Q: What surface does the binder cover on this target, an MBL fold metallo-hydrolase from Thermoproteota?

The target sequence: MPKYFLRFVLGVLDTNTYLVYDSDSLDAVVIDVGGDPSEVLDWVRRLDLRVHAVLATHGHFDHVLGAGAVRRALGVPLYMHRDDVQVAEETLSWYSRAFGGDVGKLEVDYALAGDCTLRFGSLELHVIHTTGHTPGSVSIYVPDLQALFSGDTLFAGTVGRTDLPGGSERALAESIRKIFRTLPLDTYVHPGHGPSTTLRRELRANPFVEDALAEGAGAQDLEKP

The starting nanobody: EVQLVESGGGLVQAGGSLRLSCAASGFTISNSRAYWYRQAPGKEREWVAAIFSDGSKLYADSVKGRFTISRDNSKNTVYLQMNSLKPEDTAVYYCNVHVNVLFYGKKAYWGQGTQVTVSS

Computed backbone of the complex, before any changes:
Amino acid sequence: MPKYFLRFVLGVLDTNTYLVYDSDSLDAVVIDVGGDPSEVLDWVRRLDLRVHAVLATHGHFDHVLGAGAVRRALGVPLYMHRDDVQVAEETLSWYSRAFGGDVGKLEVDYALAGDCTLRFGSLELHVIHTTGHTPGSVSIYVPDLQALFSGDTLFAGTVGRTDLPGGSERALAESIRKIFRTLPLDTYVHPGHGPSTTLRRELRANPFVEDALAEGAGAQDLEKP
Amino acid sequence: EVQLVESGGGLVQAGGSLRLSCAASGFTISNSRAYWYRQAPGKEREWVAAIFSDGSKLYADSVKGRFTISRDNSKNTVYLQMNSLKPEDTAVYYCNVHVNVLFYGKKAYWGQGTQVTVSS
């Protein structure tokens, strides 16, 4: 059964928003609504999609700015890892002050606790807790697409920054190792920003992946300062 | 302009010591993650040591107890102290530093490398 996605570049930081759907059953989800969702909602109507959920890979404002609007317009629940609910509150507040205006409260209907499988009709989503960029960062694997929606954990040629509140370099490196340990190398990677890639390409050419994998062999021999 | 410049390589007898330096310009290495790698002729590049943003350190098994990585923020420099050198330590040594950039990502900077030759 064919599964597809559409990518929309939305918001002030050019966030990749994904509409993932089954063309036969019309089941769909929306991942990381980075701004005004008007075009996403137009495609939902044009394709007659049955959207089950909005998911955020993490709580930074640029991945949730339009999540509330989609939630209200379609009457669907919002999913986010519980450790990022406060991140969403804090960064949305920062966005409101910085750009002037009130983006409203973000209501999270399901606060995820860890690795899990979510089923939305014909869509099967494997949620992987990939902390490091934020405490509640997740990457969403869709087996039928052989695709990882990595948020801001893994990008083409780089990885998420770890110096913002709640970030952790060690956790990010372990999350990179977790991704490569558990998923096939021919997995497509659709990140929160920038172009798509594969795990095989990133293994070969991403210096941050190289570093994370190399240091994993000796991680238990860590010398404290 | 961002640069990393390695120095301190050279020819040394087995059992000797060298100290490699990696001086950064165009950015601040304080709280940066940094690495030393090496590449011997005809071999793949291998990781040697890492120093994390919190100052903790990690070493490859082949160099544990002999090599020490450190960072001096006042000199914007990363070091590799190499003691009890062996002929198999002969390689070009490279410094690598990770810098947070943009709102979401990182960039890696590499030096040009410095040759270490350990004679038996």
């Amino acid at each position: 059964m064919p599964k597809y996605f559409l990518r929309f570049v939305l918001g002030v930081l050019d966030t990749n928003t994904y509409l993932v759907y089954d063309s036969d059953s019309l089941d769909a989800v929306v991942i990381d609504v980075g701004g005004d969702p008007s075009e996403v909602l137009d495609w939902v109507r044009r394709l007659d999609l049955r959207v089950h959920a909005v998911l955020a890979t993490h709580g930074h404002f640029d991945h949730v700015l339009g999540a509330g609007a989609v939630r209200r317009a379609l009457g669907v629940p919002l999913y986010m890892h519980r450790d990022d609910v406060q991140v969403a509150e804090e960064t949305l507040s920062w966005y409101s002050r910085a750009f002037g205006g009130d983006v409203g409260k973000l209501e999270v209907d399901y606060a995820l606790a860890g690795d899990c499988t979510l089923r939305f009709g014909s869509l099967e989503l494997h949620v992987i807790h990939t902390t490091g960029h934020t405490p509640g960062s997740v990457s969403i694997y869709v087996p039928d697409l052989q695709a990882l929606f990595s948020g801001d954990t893994l990008f083409a040629g780089t990885v998420g920054r770890t110096d913002l509140p709640g970030g952790s370099e060690r956790a990010l490196a372990e999350s990179i190792r977790k991704i490569f340990r558990t998923l096939p190398l021919d997995t497509y990677v659709h990140p929160g920003h920038g172009p798509s890639t594969t795990l095989r390409r990133e293994l070969r050419a991403n210096p941050f992946v190289e570093d994370a994998l190399a240091e994993g062999a000796g991680a238990q021999d860590l010398e404290k300062p | 302009e961002v640069q990393l410049v390695e120095s301190g390589g050279g020819l040394v007898q087995a059992g000797g010591s060298l100290r490699l330096s990696c001086a950064a310009s165009g950015f601040t290495i304080s709280n940066s993650r940094a690495y030393w790698y090496r590449q011997a002729p005809g071999k793949e590049r291998e990781w040697v040591a890492a120093i994390f943003s919190d100052g903790s350190k990690l070493y490859a098994d082949s160099v544990k107890g002999r090599f020490t990585i450190s960072r001096d923020n006042s000199k914007n420099t990363v070091y590799l102290q190499m003691n009890s050198l062996k002929p198999e330590d002969t390689a070009v040594y490279y410094c690598n530093v990770h810098v947070n950039v943009l709102f979401y990502g990182k960039k890696a900077y590499w030096g040009q490398g410095t040759q270490v030759t350990v004679s038996s």

A: It covers a largely acidic helical patch and the loops beside it. The binder's CDR1, CDR2 and framework meet the helices around target Glu169, Asp211 and Glu215, while CDR3 follows the target loop from Thr158 to Asp163. Numbering is sequential along each chain, not an antibody scheme. Every structure and binding outcome here is computed rather than measured.

Q: Is there any binding benefit from the first step, binder substitutions Leu58Trp and Ala108Phe?

A: None. The pair is a predicted liability. Leu58 in CDR2 originally rests against target Glu215 and Leu222, and Ala108 in CDR3 against target Phe208. Larger rings may crowd these sites, but the variant has no reliable pose to show it. The starting design remains the current lead.

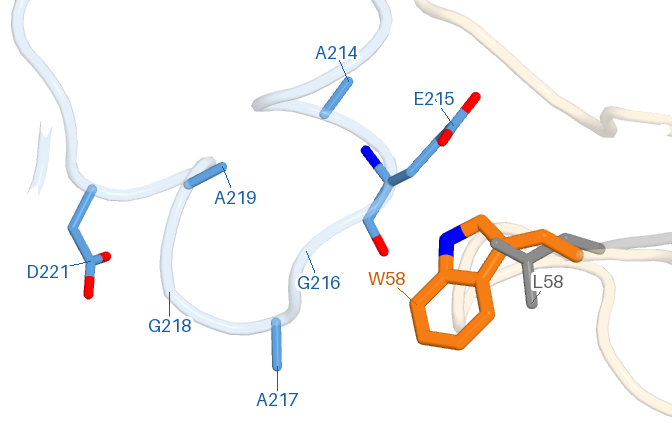
Leu58Trp near target Glu215 and Ala219, with the old side chain gray, the new one orange and target residues blue. Dashes in these pictures mark polar contacts in a single prediction; the description keeps to bonds found in a majority of the models.

Q: Is binding lower or higher after Leu58Asn and His98Ile?

A: Lower, as predicted, so both are dropped. His98 in CDR3 touches target Phe208 and hydrogen-bonds to Asp211. Isoleucine cannot make that bond, and asparagine is less hydrophobic than leucine. Either could matter, and the variant's placement is uncertain.

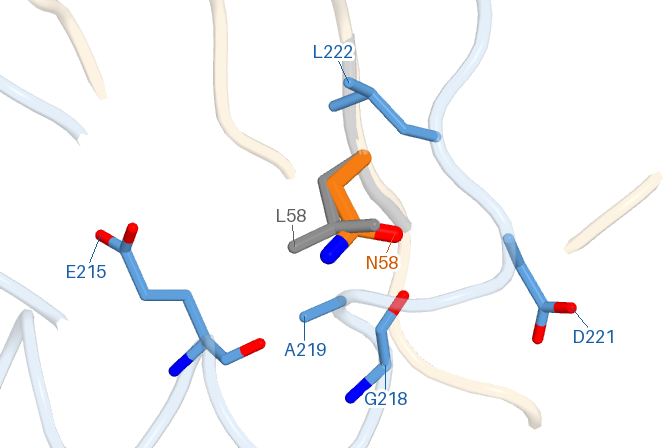
Leu58Asn, laid onto the earlier design's pose, near target Glu215 and Leu222.

Q: Rate Asn100Asp: helps, hurts, or neutral?

A: Neutral in the model, so it is not kept. Either CDR3 side chain contacts target Arg161 and Asp163 and bonds to the Thr162 backbone. Attraction to the arginine may offset repulsion from the aspartate.

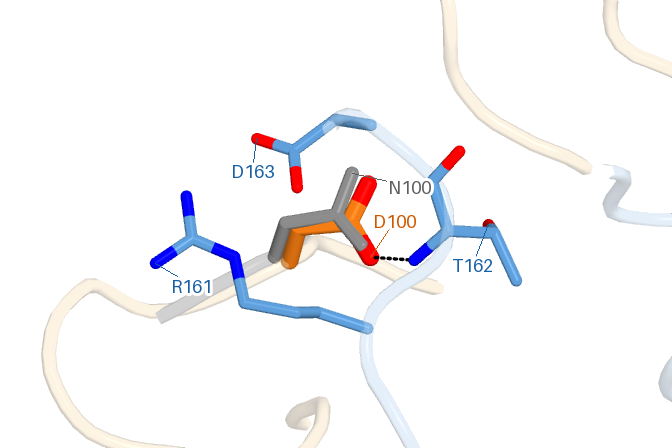
Asn100Asp beside target Arg161, Thr162 and Asp163.

Q: Does the binder attach better after Ser56Thr?

A: Yes, it is predicted to attach better, and this becomes the current lead. The CDR2 residue keeps its hydrogen bond to target Arg170, while both it and binder Phe52 lose contact with target Leu222. The contacts don't explain the gain.

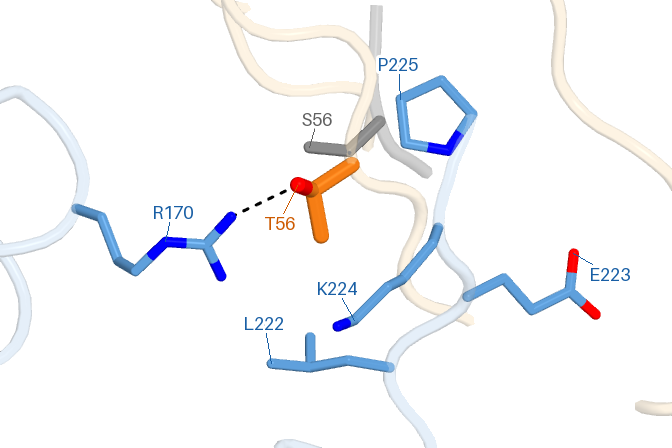
Ser56Thr near target Arg170 and Leu222.

Q: Is binding gained or reduced with Lys107Gly?

A: Reduced, by prediction, so lysine stays. This CDR3 residue only grazes target Phe208, yet the variant cannot be placed confidently. Glycine may make the loop too flexible.

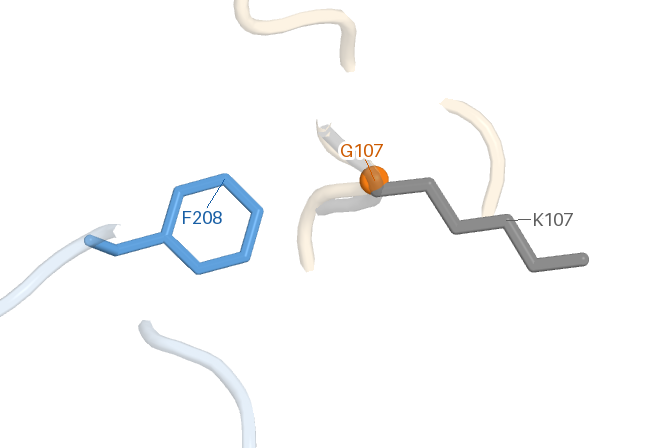
Lys107Gly near target Phe208.

Q: Any benefit from Lys57Arg?

A: No predicted benefit, no harm. Neither residue holds a steady target contact from this CDR2 position. Binder Phe103 gains a backbone hydrogen bond to target Arg161, but the current lead stands.

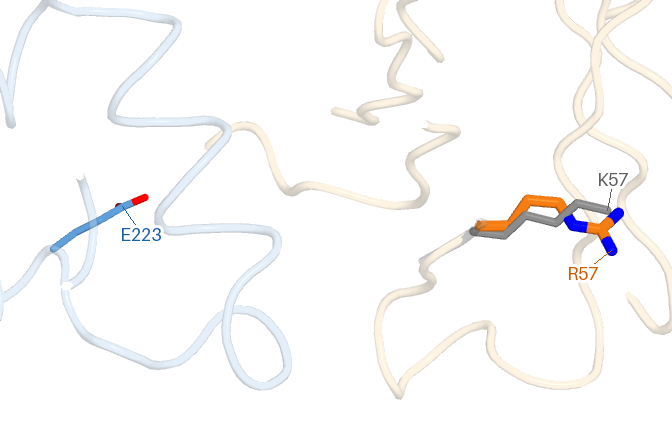
Lys57Arg near target Glu223.

Q: Is binding lower or higher after Lys106Val?

A: Far lower in the prediction, so it is discarded. Lys106 in CDR3 lies along target Val159 through Thr162 and against Phe208. Its backbone bonds to target Thr158 and Val159, and its side chain to Thr162. Short, branched valine probably cannot replace that reach and polar tip, though no dependable pose emerges.

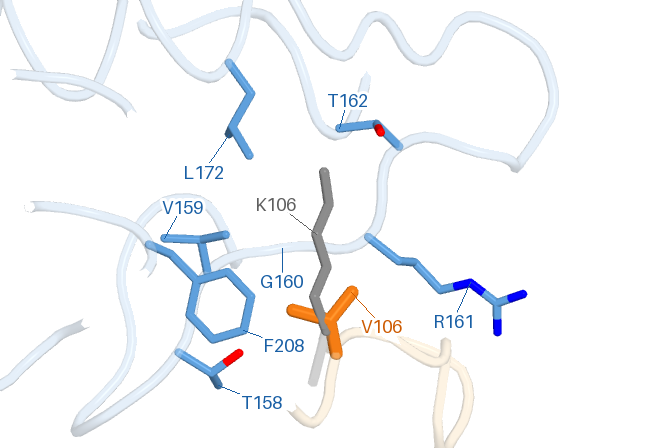
Lys106Val beside target Thr158 through Thr162 and Phe208.

Q: How do Tyr35His and Tyr104Phe rate together?

A: Neutral for predicted binding, and neither carries forward. In CDR1, histidine preserves the contact with target Asp211 and the hydrogen bond to Glu215. In CDR3, phenylalanine still sits against target Phe155 and His193 and adds Leu13, suggesting that the ring matters more than its hydroxyl.

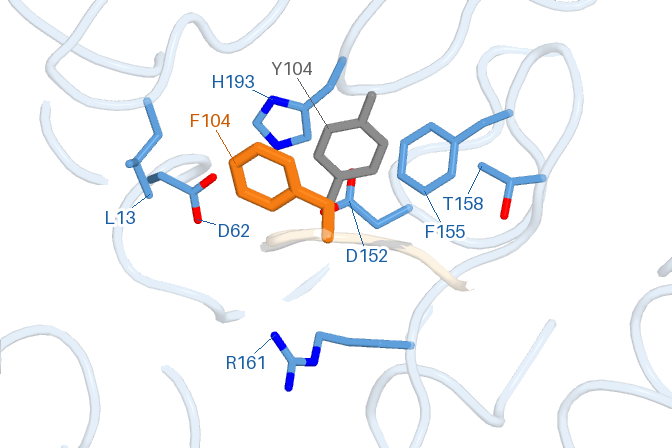
Tyr104Phe among target Leu13, Phe155 and His193.

Q: Does the binder attach better with Arg33Ala and Val101Thr?

A: Yes, far better in the model, and both join the current lead. In CDR1, position 33 trades salt bridges with target Glu169 and Glu215 for a backbone hydrogen bond to Glu169. In CDR3, Val101 has no steady contact, whereas the Thr101 backbone bonds to target Arg161, and binder Tyr104 loses its own bond there. Removing the bulky arginine may let the loops settle better, but neither substitution can be credited alone.

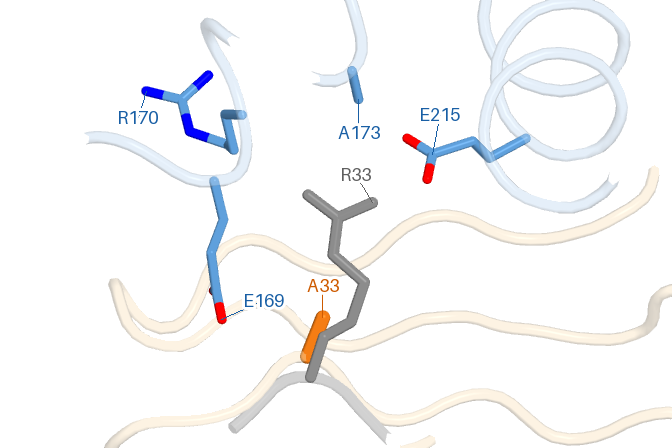
Arg33Ala near target Glu169 and Glu215.

Q: Is binding gained or reduced with Phe52Asp and Asp54Glu?

A: Predicted binding is reduced, so CDR2 stays as it is. Phe52 lies against target Arg170 and Glu215. Aspartate there forms a salt bridge with Arg170 but brings negative charge near target Glu169. Meanwhile, binder position 54 loses its own bridge to that arginine. Lost packing and repulsion may both contribute.

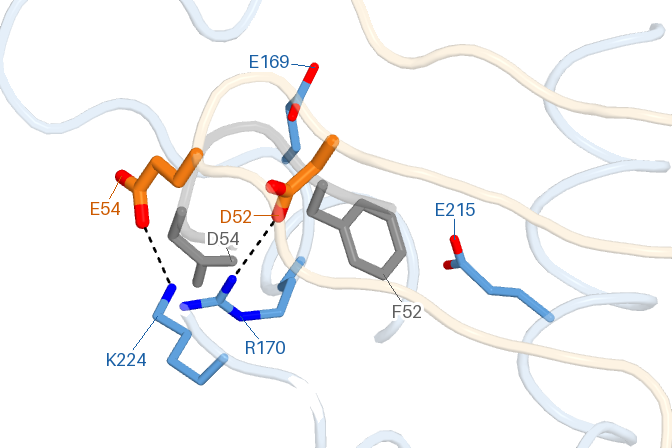
Phe52Asp and Asp54Glu near target Glu169, Arg170 and Glu215.

Q: Any benefit from Leu58Ile with Tyr104Asp?

A: None. The pair is a computed liability and is dropped. Isoleucine keeps leucine's contacts with target Glu215 and Ala219 and adds Leu222. Aspartate gives up the ring's packing against target Phe155 and His193, which seems the likelier cause.

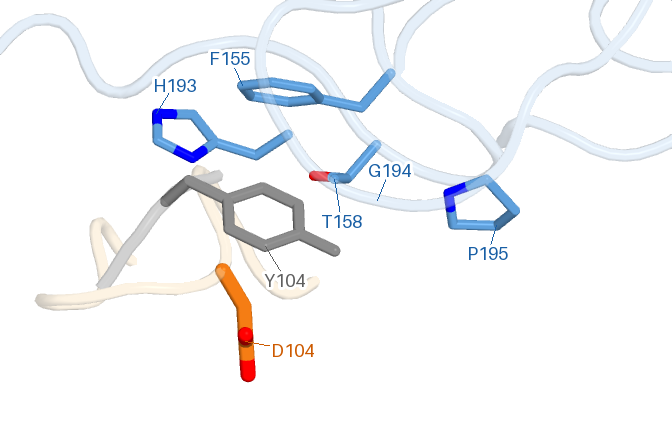
Tyr104Asp near target Phe155, Thr158 and His193.

Q: Is binding lower or higher after Leu58Gly and Asn100Asp?

A: Lower in the model, leaving the current lead unchanged. Glycine loses leucine's packing against target Glu215 and Ala219, and binder Tyr35 loses its bond to that glutamate. Asp100 keeps asparagine's contacts and is neutral alone in the earlier step, so suspicion falls on glycine.

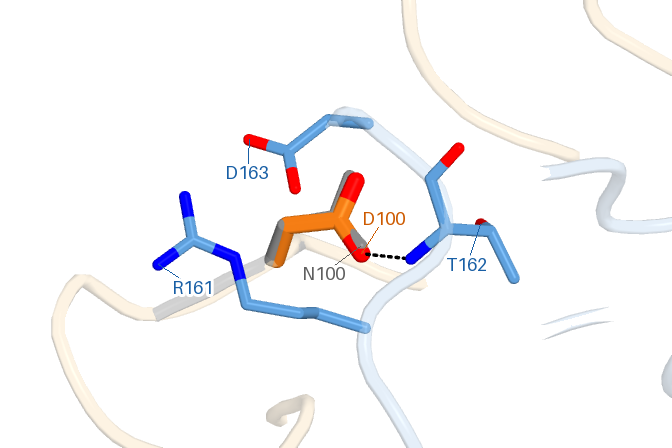
Asn100Asp near target Arg161, Thr162 and Asp163.

Q: Does Phe52Val with Asn100Asp help, hurt, or neither?

A: It hurts predicted binding badly and is not kept. Valine loses the ring's contacts with target Arg170 and Glu215, and binder Ala33 loses its bond to target Glu169. Asp100 again holds its contacts, close to the like charge of target Asp163. The missing ring is the likelier cause, though it is not isolated.

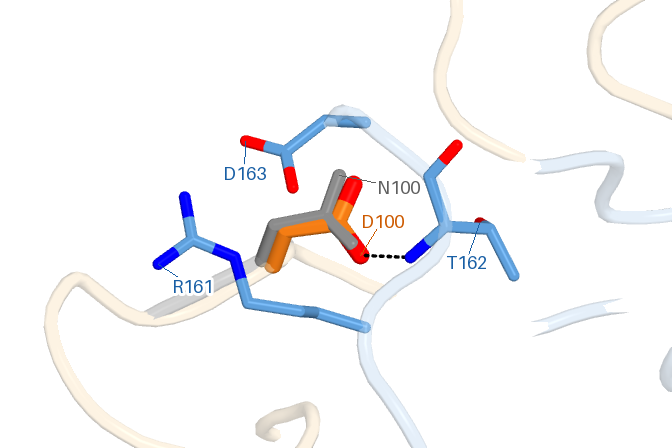
Asn100Asp alongside target Arg161 through Asp163.

Q: Does the binder attach better after Phe52Tyr and Leu102Pro?

A: Yes, it is expected to, and this becomes the current lead. Tyrosine keeps the ring's contacts, reaches target Glu169 and hydrogen-bonds to Glu215. Proline retains the backbone bond to target Arg161 and may stiffen CDR3. Either or both could supply the gain.

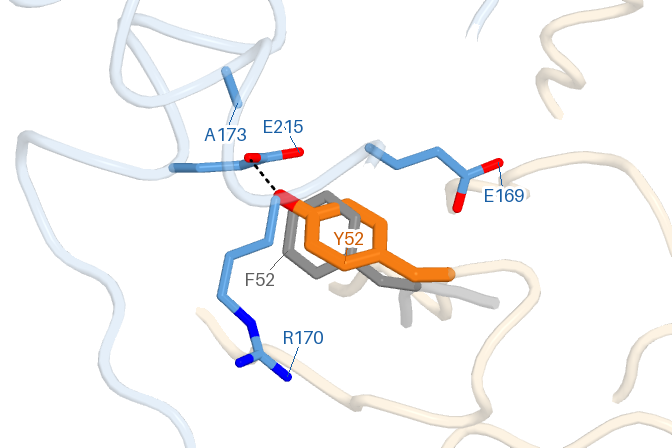
Phe52Tyr among target Glu169, Arg170 and Glu215.

Q: Is binding gained or reduced with Lys106Asp?

A: Greatly reduced, by prediction, so lysine stays. The backbone bonds to target Thr158 and Val159 survive, but much of the packing goes, and binder positions 106 and 100 both lose their bonds to target Thr162. As with valine, the side chain seems too short.

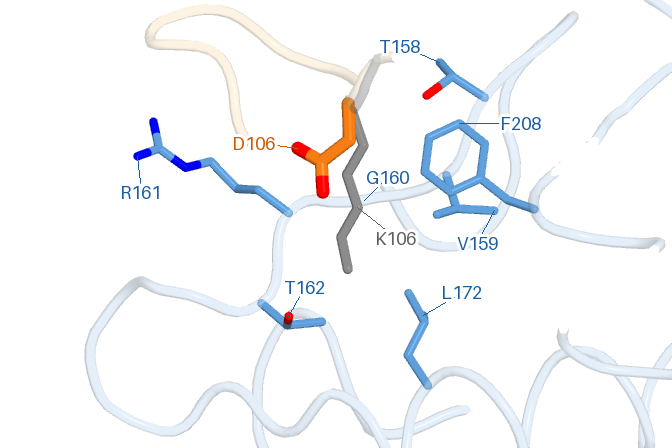
Lys106Asp beside target Thr158 through Thr162 and Phe208.

Q: Any benefit from Gly105Arg?

A: None. It is a large predicted liability and is dropped. This CDR3 glycine only brushes the target, whereas arginine packs against target Phe155 and Thr158. The added contacts don't explain the loss. Perhaps the loop needs a backbone shape that glycine adopts more easily.

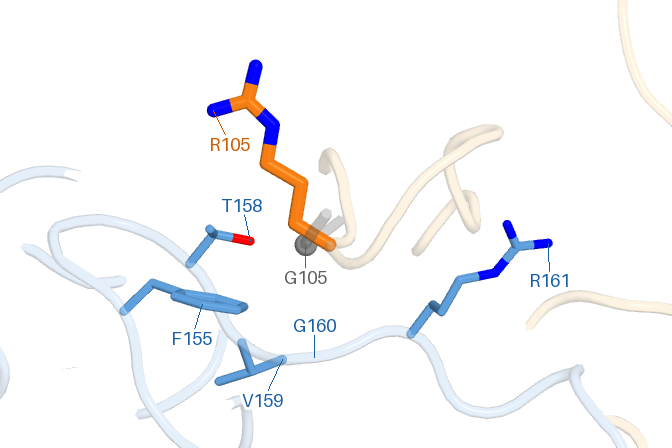
Gly105Arg near target Phe155, Thr158 and Arg161.

Q: Which design comes out best overall?

A: The one carrying Arg33Ala, Phe52Tyr, Ser56Thr, Val101Thr and Leu102Pro. Its predicted binding is far better than the starting design's, and its interface is confidently modelled.

Its sequence: EVQLVESGGGLVQAGGSLRLSCAASGFTISNSAAYWYRQAPGKEREWVAAIYSDGTKLYADSVKGRFTISRDNSKNTVYLQMNSLKPEDTAVYYCNVHVNTPFYGKKAYWGQGTQVTVSS

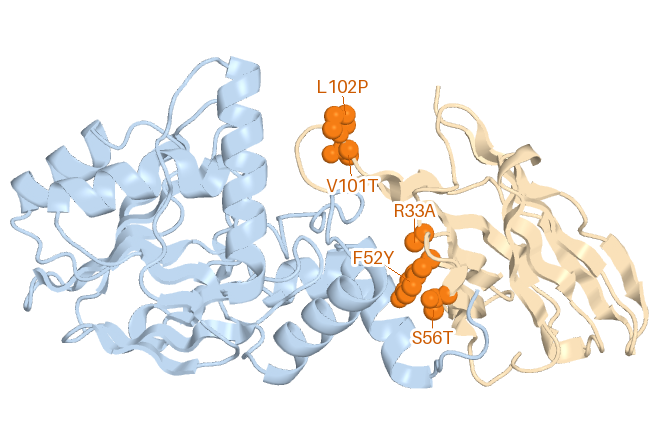
The final complex, with the target pale blue, the binder pale orange and side chains that differ from the start as orange spheres.

Q: What does this target want from a binder?

A: Along the target loops, the predictions favor CDR3 backbone hydrogen bonds, a long lysine at binder position 106 reaching target Thr162, and an aromatic ring at 104 against target Phe155 and His193.

On the helices, they favor a ring at binder position 52, with tyrosine also bonding to target Glu215, and probably a hydrophobic side chain at 58. Binder Tyr35, Tyr37, Ser53 and His98 supply hydrogen bonds to the target's acidic residues. Binder Thr56 is favored on its own, while Ala33 with Thr101 and Tyr52 with Pro102 are supported only as pairs.

The predictions argue against shortening binder Lys106, removing the rings at 52 or 104, or placing arginine at 105 or glycine at 107. Fit and loop shape appear to matter more here than salt bridges.